Nanobody mutants against a secreted protein from Nonomuraea

Target, a Nonomuraea secreted protein (possibly one domain of it): MQTTWRRIQAGAAAVGAAAAITFGVPAEAQAAVGWLHFSGHDSVLDPPKGCHRMWAPEMTVVNNTDATVSFYGDVECFTNATAIIHSGKQGPVRKLTQSYLVWR

Starting nanobody, numbered sequentially along the chain: QVQLVESGGALVQPGGSLRLSCAASGFTISNADLRWYRQAPGKEREWVAGMLRLEGVISYEDSVKGRFTISRDDARNTVYLQMNSLKPEDTAVYYCNVGNRGTYWGQGTQVTVSS

Co-folded model of the target and the binder:
């Protein structure tokens, strides 16, 4: 159930599958607060709870959010997690990591 | 034959409780992440609760935290979801998912919370 109401978009263009940001989609559910940093790649501010797709070479993740984040080799967070990075921690995620789950 | 069978769903009044079970056969759950999802009509399937084998971490989606409890019984190869203080917004089909067989889904079990 996706919506495209522009008035809610906060400056940063909606990226990913949704057309417009903050569109009244289920992604307006609780979000973590803070920055999730991927070494050498774009950071994510206030990541929404749930599963997010990523494509990662091997990298270090810095979790400056208030939520735990787990990492997966599939695109849907349906396999066994290969790494967990708790709030305020950092650590490696392995090559071919394809998704992460934000535990909000 | 790999199989996941959810059960325990019912119609209950708000404030009620239910215990869901997910029996696995054809594989063992002892070395796997365990997860519960739910899907309300017209919505995408959403994560509800998880128990990760890494560090033994247990976590819940915020709207169910404090009301729902995931657990496991490795001897019976079964995952549970205890649901207390049920609300109408908890109405959904509930599915379990097991990380070493993440592409397999059972039929789900219907939970309906209605006054």
């Amino acid at each position: 159930m996706q919506t495209t109401w522009r008035r809610i978009q906060a400056g940063a263009a909606a990226v990913g599958a949704a057309a417009a940001i903050t569109f009244g989609v289920p992604a307006e559910a609780q979000a973590a607060v803070g920055w999730l940093h991927f070494s050498g790649h774009d950071s994510v501010l206030d990541p929404p709870k749930g599963c997010h797709r990523m494509w990662a070479p091997e990298m270090t993740v810095v979790n400056n959010t208030d939520a735990t984040v787990s990492f997966y080799g599939d695109v849907e967070c349906f396999t066994n997690a290969t790494a967990i990075i708790h709030s305020g921690k950092q650590g490696p995620v392995r090559k071919l990591t394809q998704s992460y789950l934000v535990w909000r | 034959q790999v199989q996941l069978v959810e059960s325990g769903g019912a119609l209950v009044q708000p404030g009620g409780s239910l215990r869901l079970s997910c029996a696995a056969s054809g594989f063992t759950i002892s070395n796997a992440d365990l997860r519960w999802y739910r899907q309300a009509p017209g919505k995408e399937r959403e994560w509800v609760a998880g128990m990760l084998r890494l560090e033994g971490v247990i976590s819940y989606e915020d709207s169910v935290k404090g009301r729902f409890t995931i657990s496991r019984d490795d001897a019976r190869n079964t995952v549970y979801l205890q649901m207390n203080s049920l609300k109408p917004e908890d109405t959904a089909v509930y599915y379990c998912n097991v990380g070493n067989r993440g592409t397999y889904w059972g039929q789900g079990t219907q939970v309906t919370v209605s006054s």

Binding was never measured, and every structure and effect described here comes from computer prediction.

Mutant 1. The starting nanobody, the first reference, receives A32Q, D33A and G99L in CDR1 and CDR3, and S59K in CDR2. D33 hydrogen-bonds to the backbone of target N80 and A81, S59 rests on target W103, and A32 and G99 graze the target around N80. The set is predicted to be severely damaging. No reliable pose emerges; losing the D33 side chain or crowding position 99 could each be responsible.

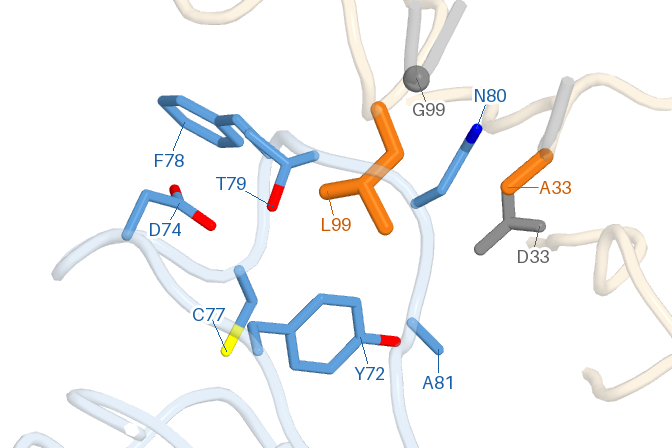
D33A and G99L near target F78, T79, N80 and A81, with old side chains gray, new ones orange and target residues blue. In every panel, a dashed line is a polar contact in that particular model; the description keeps to bonds found in a majority of the models.

Mutant 2. N31D, L52I, L54I and S59N are combined. N31 makes a backbone hydrogen bond with target N80. In CDR2, L52 lies against target I84 and W103, L54 covers target A81 to I84, and S59 touches W103. The substitutions are predicted to be tolerated, with no real gain, so the reference stays. D31 and N59 keep the old contacts, I52 trades I84 for A81, and I54 still covers T82 to I84. Isoleucine probably serves because it matches leucine in size and hydrophobicity.

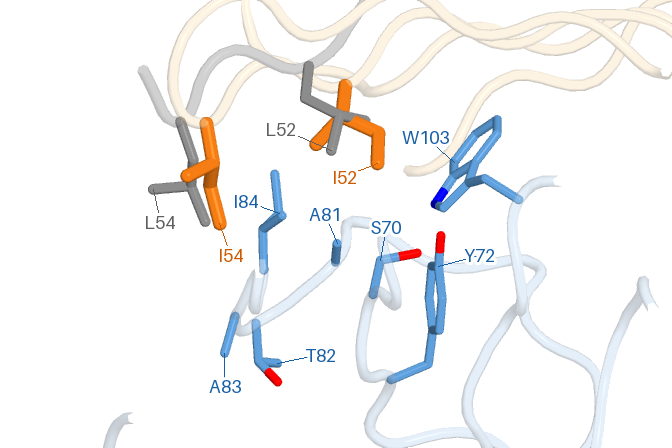
L52I and L54I beside target A81 to I84 and W103.

Mutant 3. N31F and D33F replace the CDR1 residues bonded to target N80, while L52W and L54D replace the leucines on target I84. This mutant comes out far behind in the prediction, without a dependable pose. Bulky rings at a polar site and a charge on a hydrophobic patch are both plausible causes.

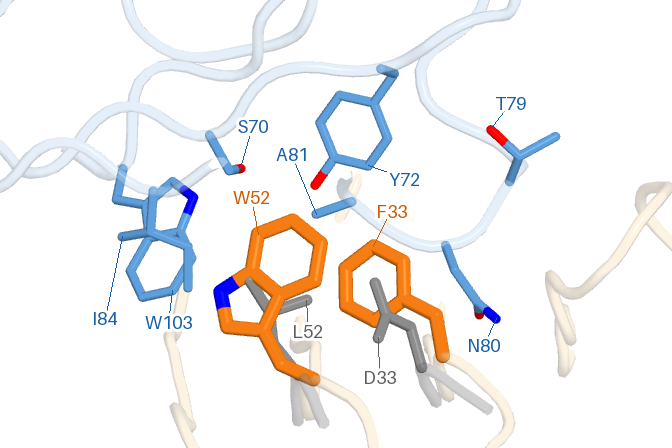
L52W and D33F near target N80, A81, I84 and W103.

Mutant 4. L54V alone shortens the side chain lying across target A81 to I84. Predicted binding is much weaker, and the model cannot place the nanobody with confidence. Valine may be too short to cover a stretch that leucine and isoleucine both reach.

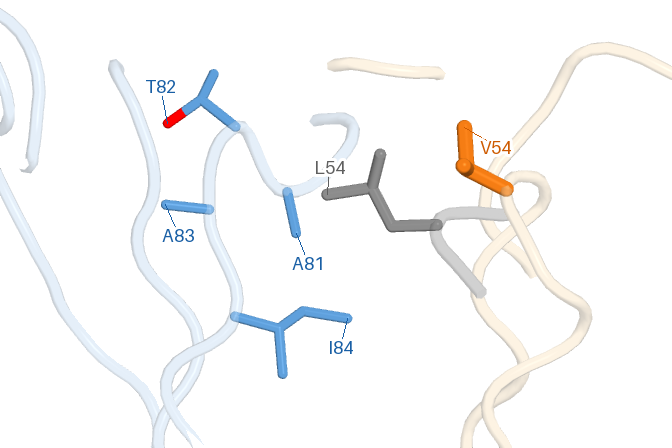
L54V beside target A81, T82, A83 and I84.

Mutant 5. L54F puts an aromatic ring at the same contact with target A81 to I84. By the model, the mutant is far less likely to bind. Again there is no trustworthy pose, which suggests that the site needs a particular size and shape as well as hydrophobicity.

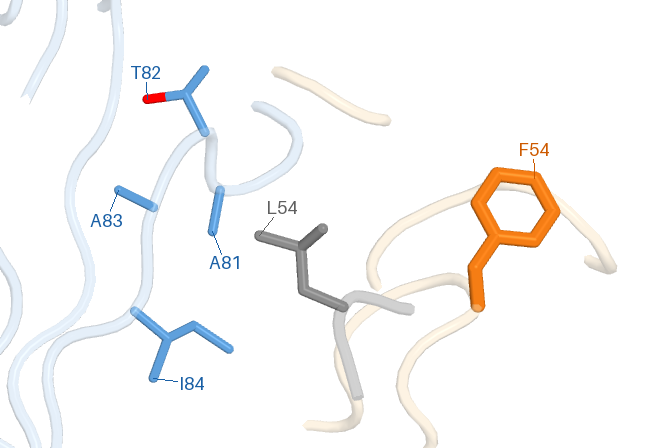
L54F next to target residues A81 to I84.

Mutant 6. R35K changes a CDR1 arginine that hydrogen-bonds to the backbone of target F78 and T79 and leans on F78. The substitution is predicted to be advantageous, and this mutant becomes the reference. K35 bonds to the backbone of target C77 instead, and binder N97 now meets F78. Both basic residues can donate to backbone carbonyls; the slimmer lysine may let the neighboring side chains settle differently.

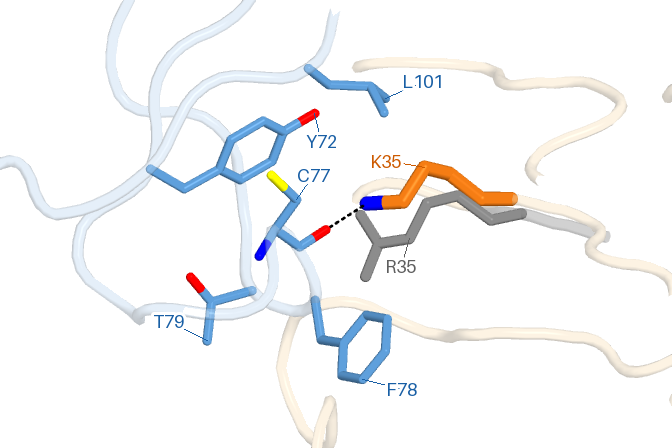
R35K with target C77, F78 and T79.

Mutant 7. K35R restores the arginine, alongside S30R, V57F and N100T. K35 bonds to target C77, V57 in CDR2 touches target I84 and W103, N100 in CDR3 grazes target N80, and S30 has no steady partner. The combination is predicted to bind more tightly and is carried forward whole.

R35 regains its original contacts, F57 extends to target T68 and H86, and T100 forms a backbone-to-backbone bond with N80. Binder T103 also engages target F78, while R30 stays free. Binder W47 leaves target L101, and binder D62 loses its packing and backbone bond with target R104. Wider coverage by the ring and closer CDR3 pairing may outweigh these losses, but no substitution is isolated.

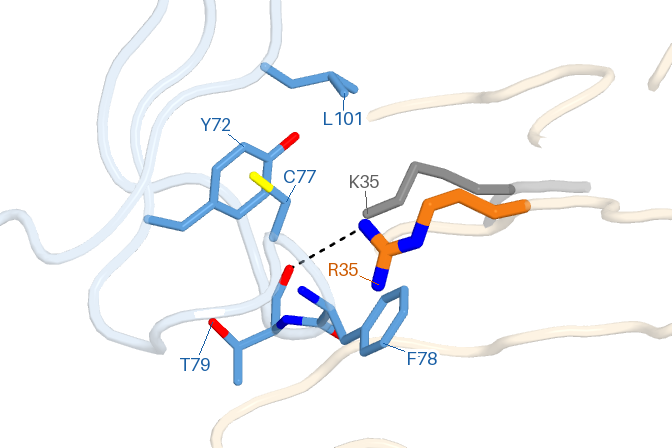
K35R near target C77, F78 and T79.

Mutant 8. G99S adds a small side chain where CDR3 brushes target F78, T79 and N80. The model predicts a sharp weakening of binding and finds no convincing pose. The glycine may leave room for close approach, or allow a backbone shape that other residues resist.

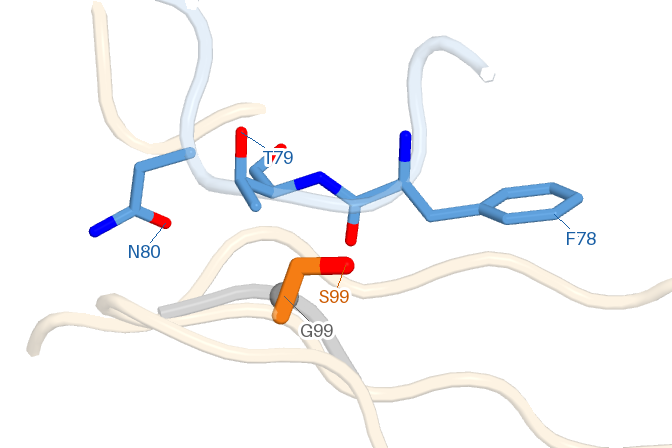
G99S beside target F78, T79 and N80.

Mutant 9. V98N and G99T alter adjacent CDR3 residues, both in light contact with target F78. The pair falls far behind the reference in the prediction. With no settled pose, the part played by V98N is unknown, but the result fits a need for glycine at 99.

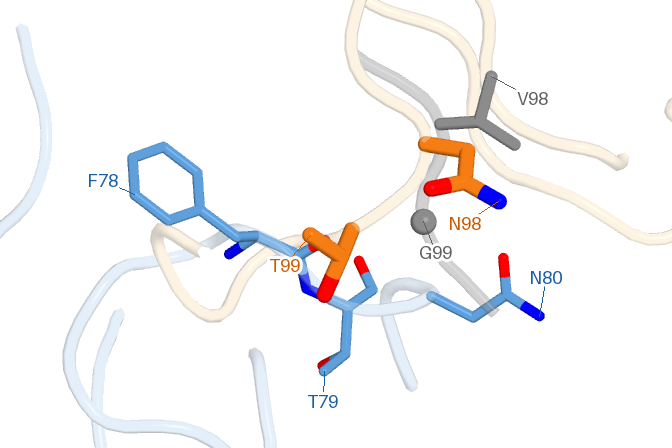
G99T and V98N near target F78, T79 and N80.

Mutant 10. The substitutions are D33S, R35F, F57V and T103L. Binder D33, R35 and T103 all hydrogen-bond to the target backbone between F78 and A81, and F57 covers target T68, I84, H86 and W103. Together they are predicted to be very damaging. The complex is too uncertain to read, though stripping several polar partners from one loop is a likely cause.

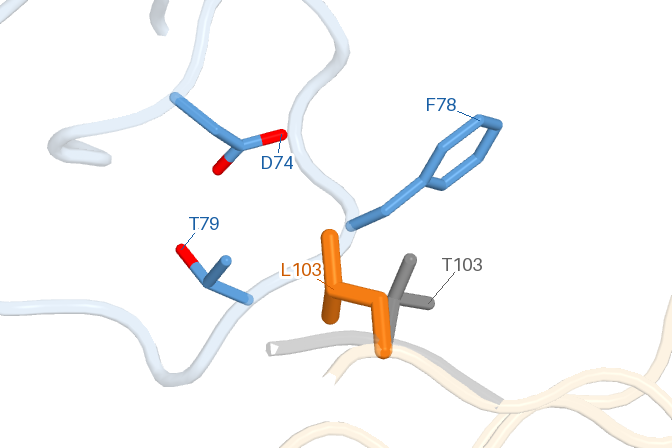
Binder T103L beside target D74, F78 and T79.

Mutant 11. L52G removes the side chain that sits against target I84 and W103. The nanobody is predicted to bind much more weakly, with no well-defined pose. Glycine presumably leaves a gap that leucine or isoleucine fills, and may also loosen CDR2.

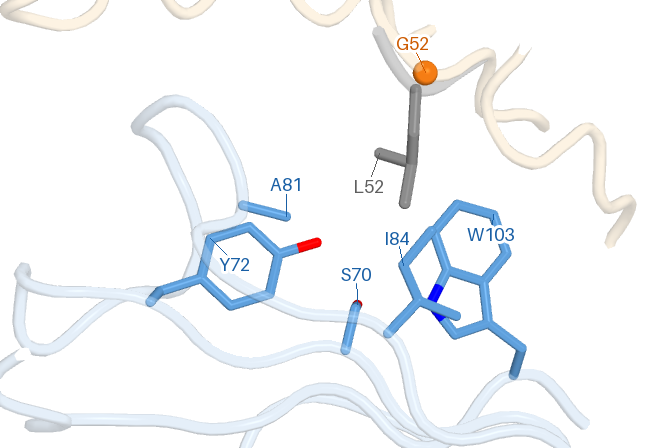
L52G near target I84 and W103.

Mutant 12. R53S trims a CDR2 arginine that only skims target N80 and A81. Predicted binding is essentially unchanged, and the reference is retained. S53 has no steady contact, binder D33 loses its backbone bond to N80, and binder E61 loses its salt bridge to target K49. The arginine seems to contribute little.

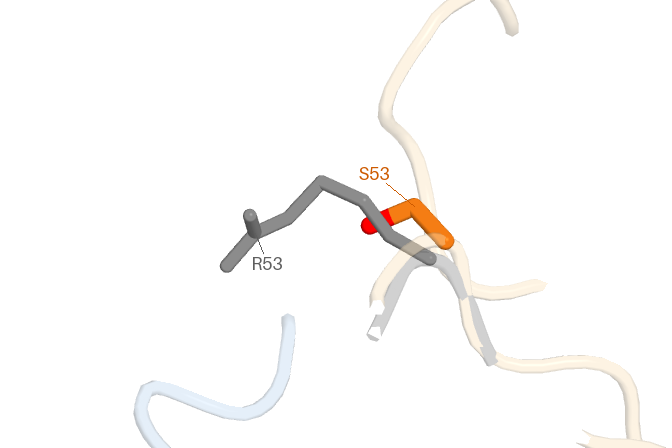
R53S, with no target residue close enough to be drawn.

Mutant 13. L52I, R53K and L54E are joined by G102P in CDR3. The two leucines pack around target I84, R53 skims target N80 and A81, and G102 skims target F78 and T79. The prediction puts this mutant far behind.

I52 keeps its packing, but K53, E54 and P102 have no steady partners, and binder E55 no longer packs on target H86. The backbone bond to N80 moves from binder T100 to G99, and binder R101 meets target T79. Glutamate probably suits the patch at 54 poorly, although the proline may also disturb CDR3.

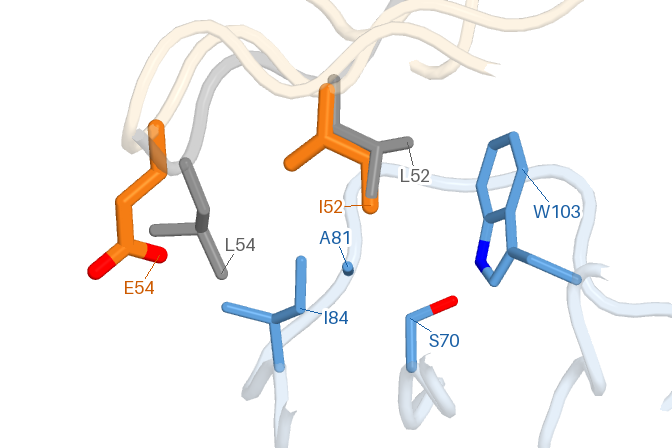
L52I and L54E near target A81, I84 and W103.

Mutant 14. R53G and G99T change two residues that lightly touch the target around N80. Binding is predicted to weaken greatly, and no credible pose is found. Since position 53 accepts serine and every replacement of G99 has fared badly, the threonine is the stronger suspect.

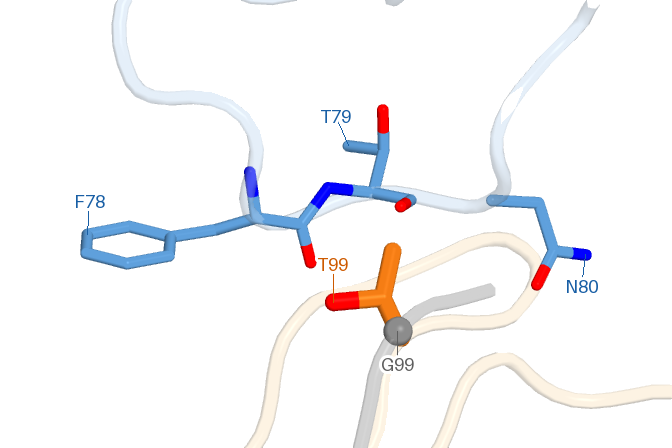
G99T next to target F78, T79 and N80.

Mutant 15. L54I, E55D and F57E in CDR2 accompany T103S in CDR3. L54 covers target A81 to I84, E55 touches I84 and hydrogen-bonds to target H86, F57 spans target T68, I84, H86 and W103, and binder T103 holds target F78. This mutant is much less likely to bind, by the model, and lacks a reliable pose. I54 was tolerated in mutant 2, so a charge replacing the ring at 57 is a likelier cause, though it is not tested alone.

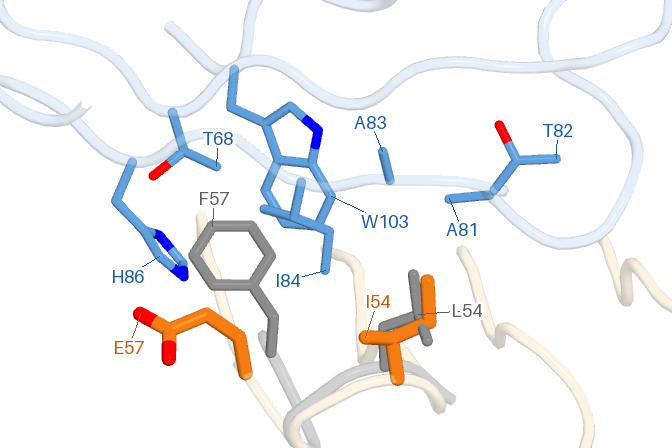
L54I and F57E near target T68, I84, H86 and W103.

Mutant 16. R53S is paired with E55D. R53 skims target N80 and A81, while E55 lies against target I84 and H86 and bonds to the histidine. The pair is predicted to strengthen binding and becomes the reference.

The pose shifts, with D55 keeping the H86 bond and S53 just reaching N80. Binder Y37, L54 and F57 lose their packing on target F78, A81 and I84, respectively. R53S alone was neutral, which points to the shorter acid, by itself or with the serine, but the contacts do not explain the gain.

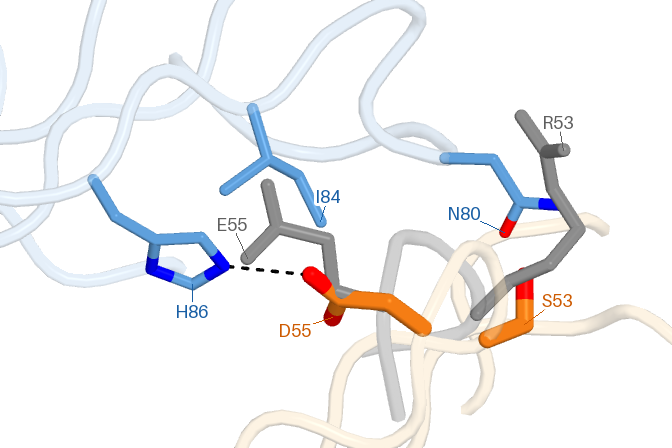
E55D and R53S near target N80, I84 and H86.

Mutant 16 is the best design overall, carrying S30R, R53S, E55D, V57F and N100T. It is predicted to bind far more tightly than the starting nanobody, although confidence in its interface is only moderate.

Final nanobody: QVQLVESGGALVQPGGSLRLSCAASGFTIRNADLRWYRQAPGKEREWVAGMLSLDGFISYEDSVKGRFTISRDDARNTVYLQMNSLKPEDTAVYYCNVGTRGTYWGQGTQVTVSS

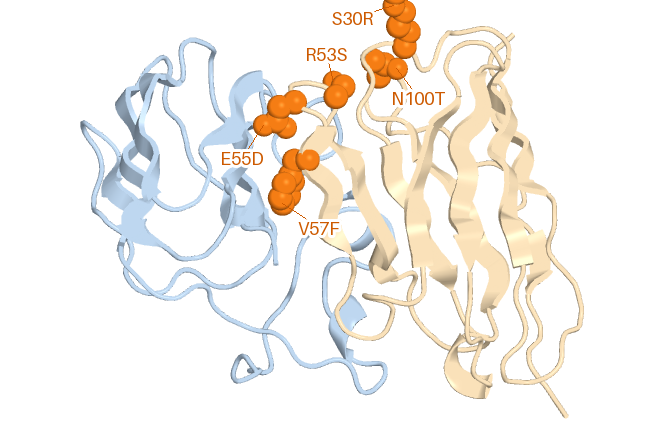
The final complex, with the target pale blue, the binder pale orange and side chains that differ from the start shown as orange spheres.

For the target loop from C77 to A81, the predictions favor partners for its backbone: aspartate at binder position 33, arginine or lysine at 35, and glycine at 99 nearby. Binder W105 packs on the loop's F78. For target T82 to I84 and W103, they favor leucine, or isoleucine, at binder positions 52 and 54. The best design adds phenylalanine at 57, against target T68, H86 and W103, and aspartate at 55, bonded to H86, while framework D62 forms a salt bridge with target R104. Position 53 can be a small polar residue.

The clearest things to avoid, each predicted to be damaging alone, are glycine at 52, valine or phenylalanine at 54, and even a side chain as small as serine at 99. Acids at 54 or 57 and replacements for D33 also look unfavorable, though they appear only alongside other substitutions.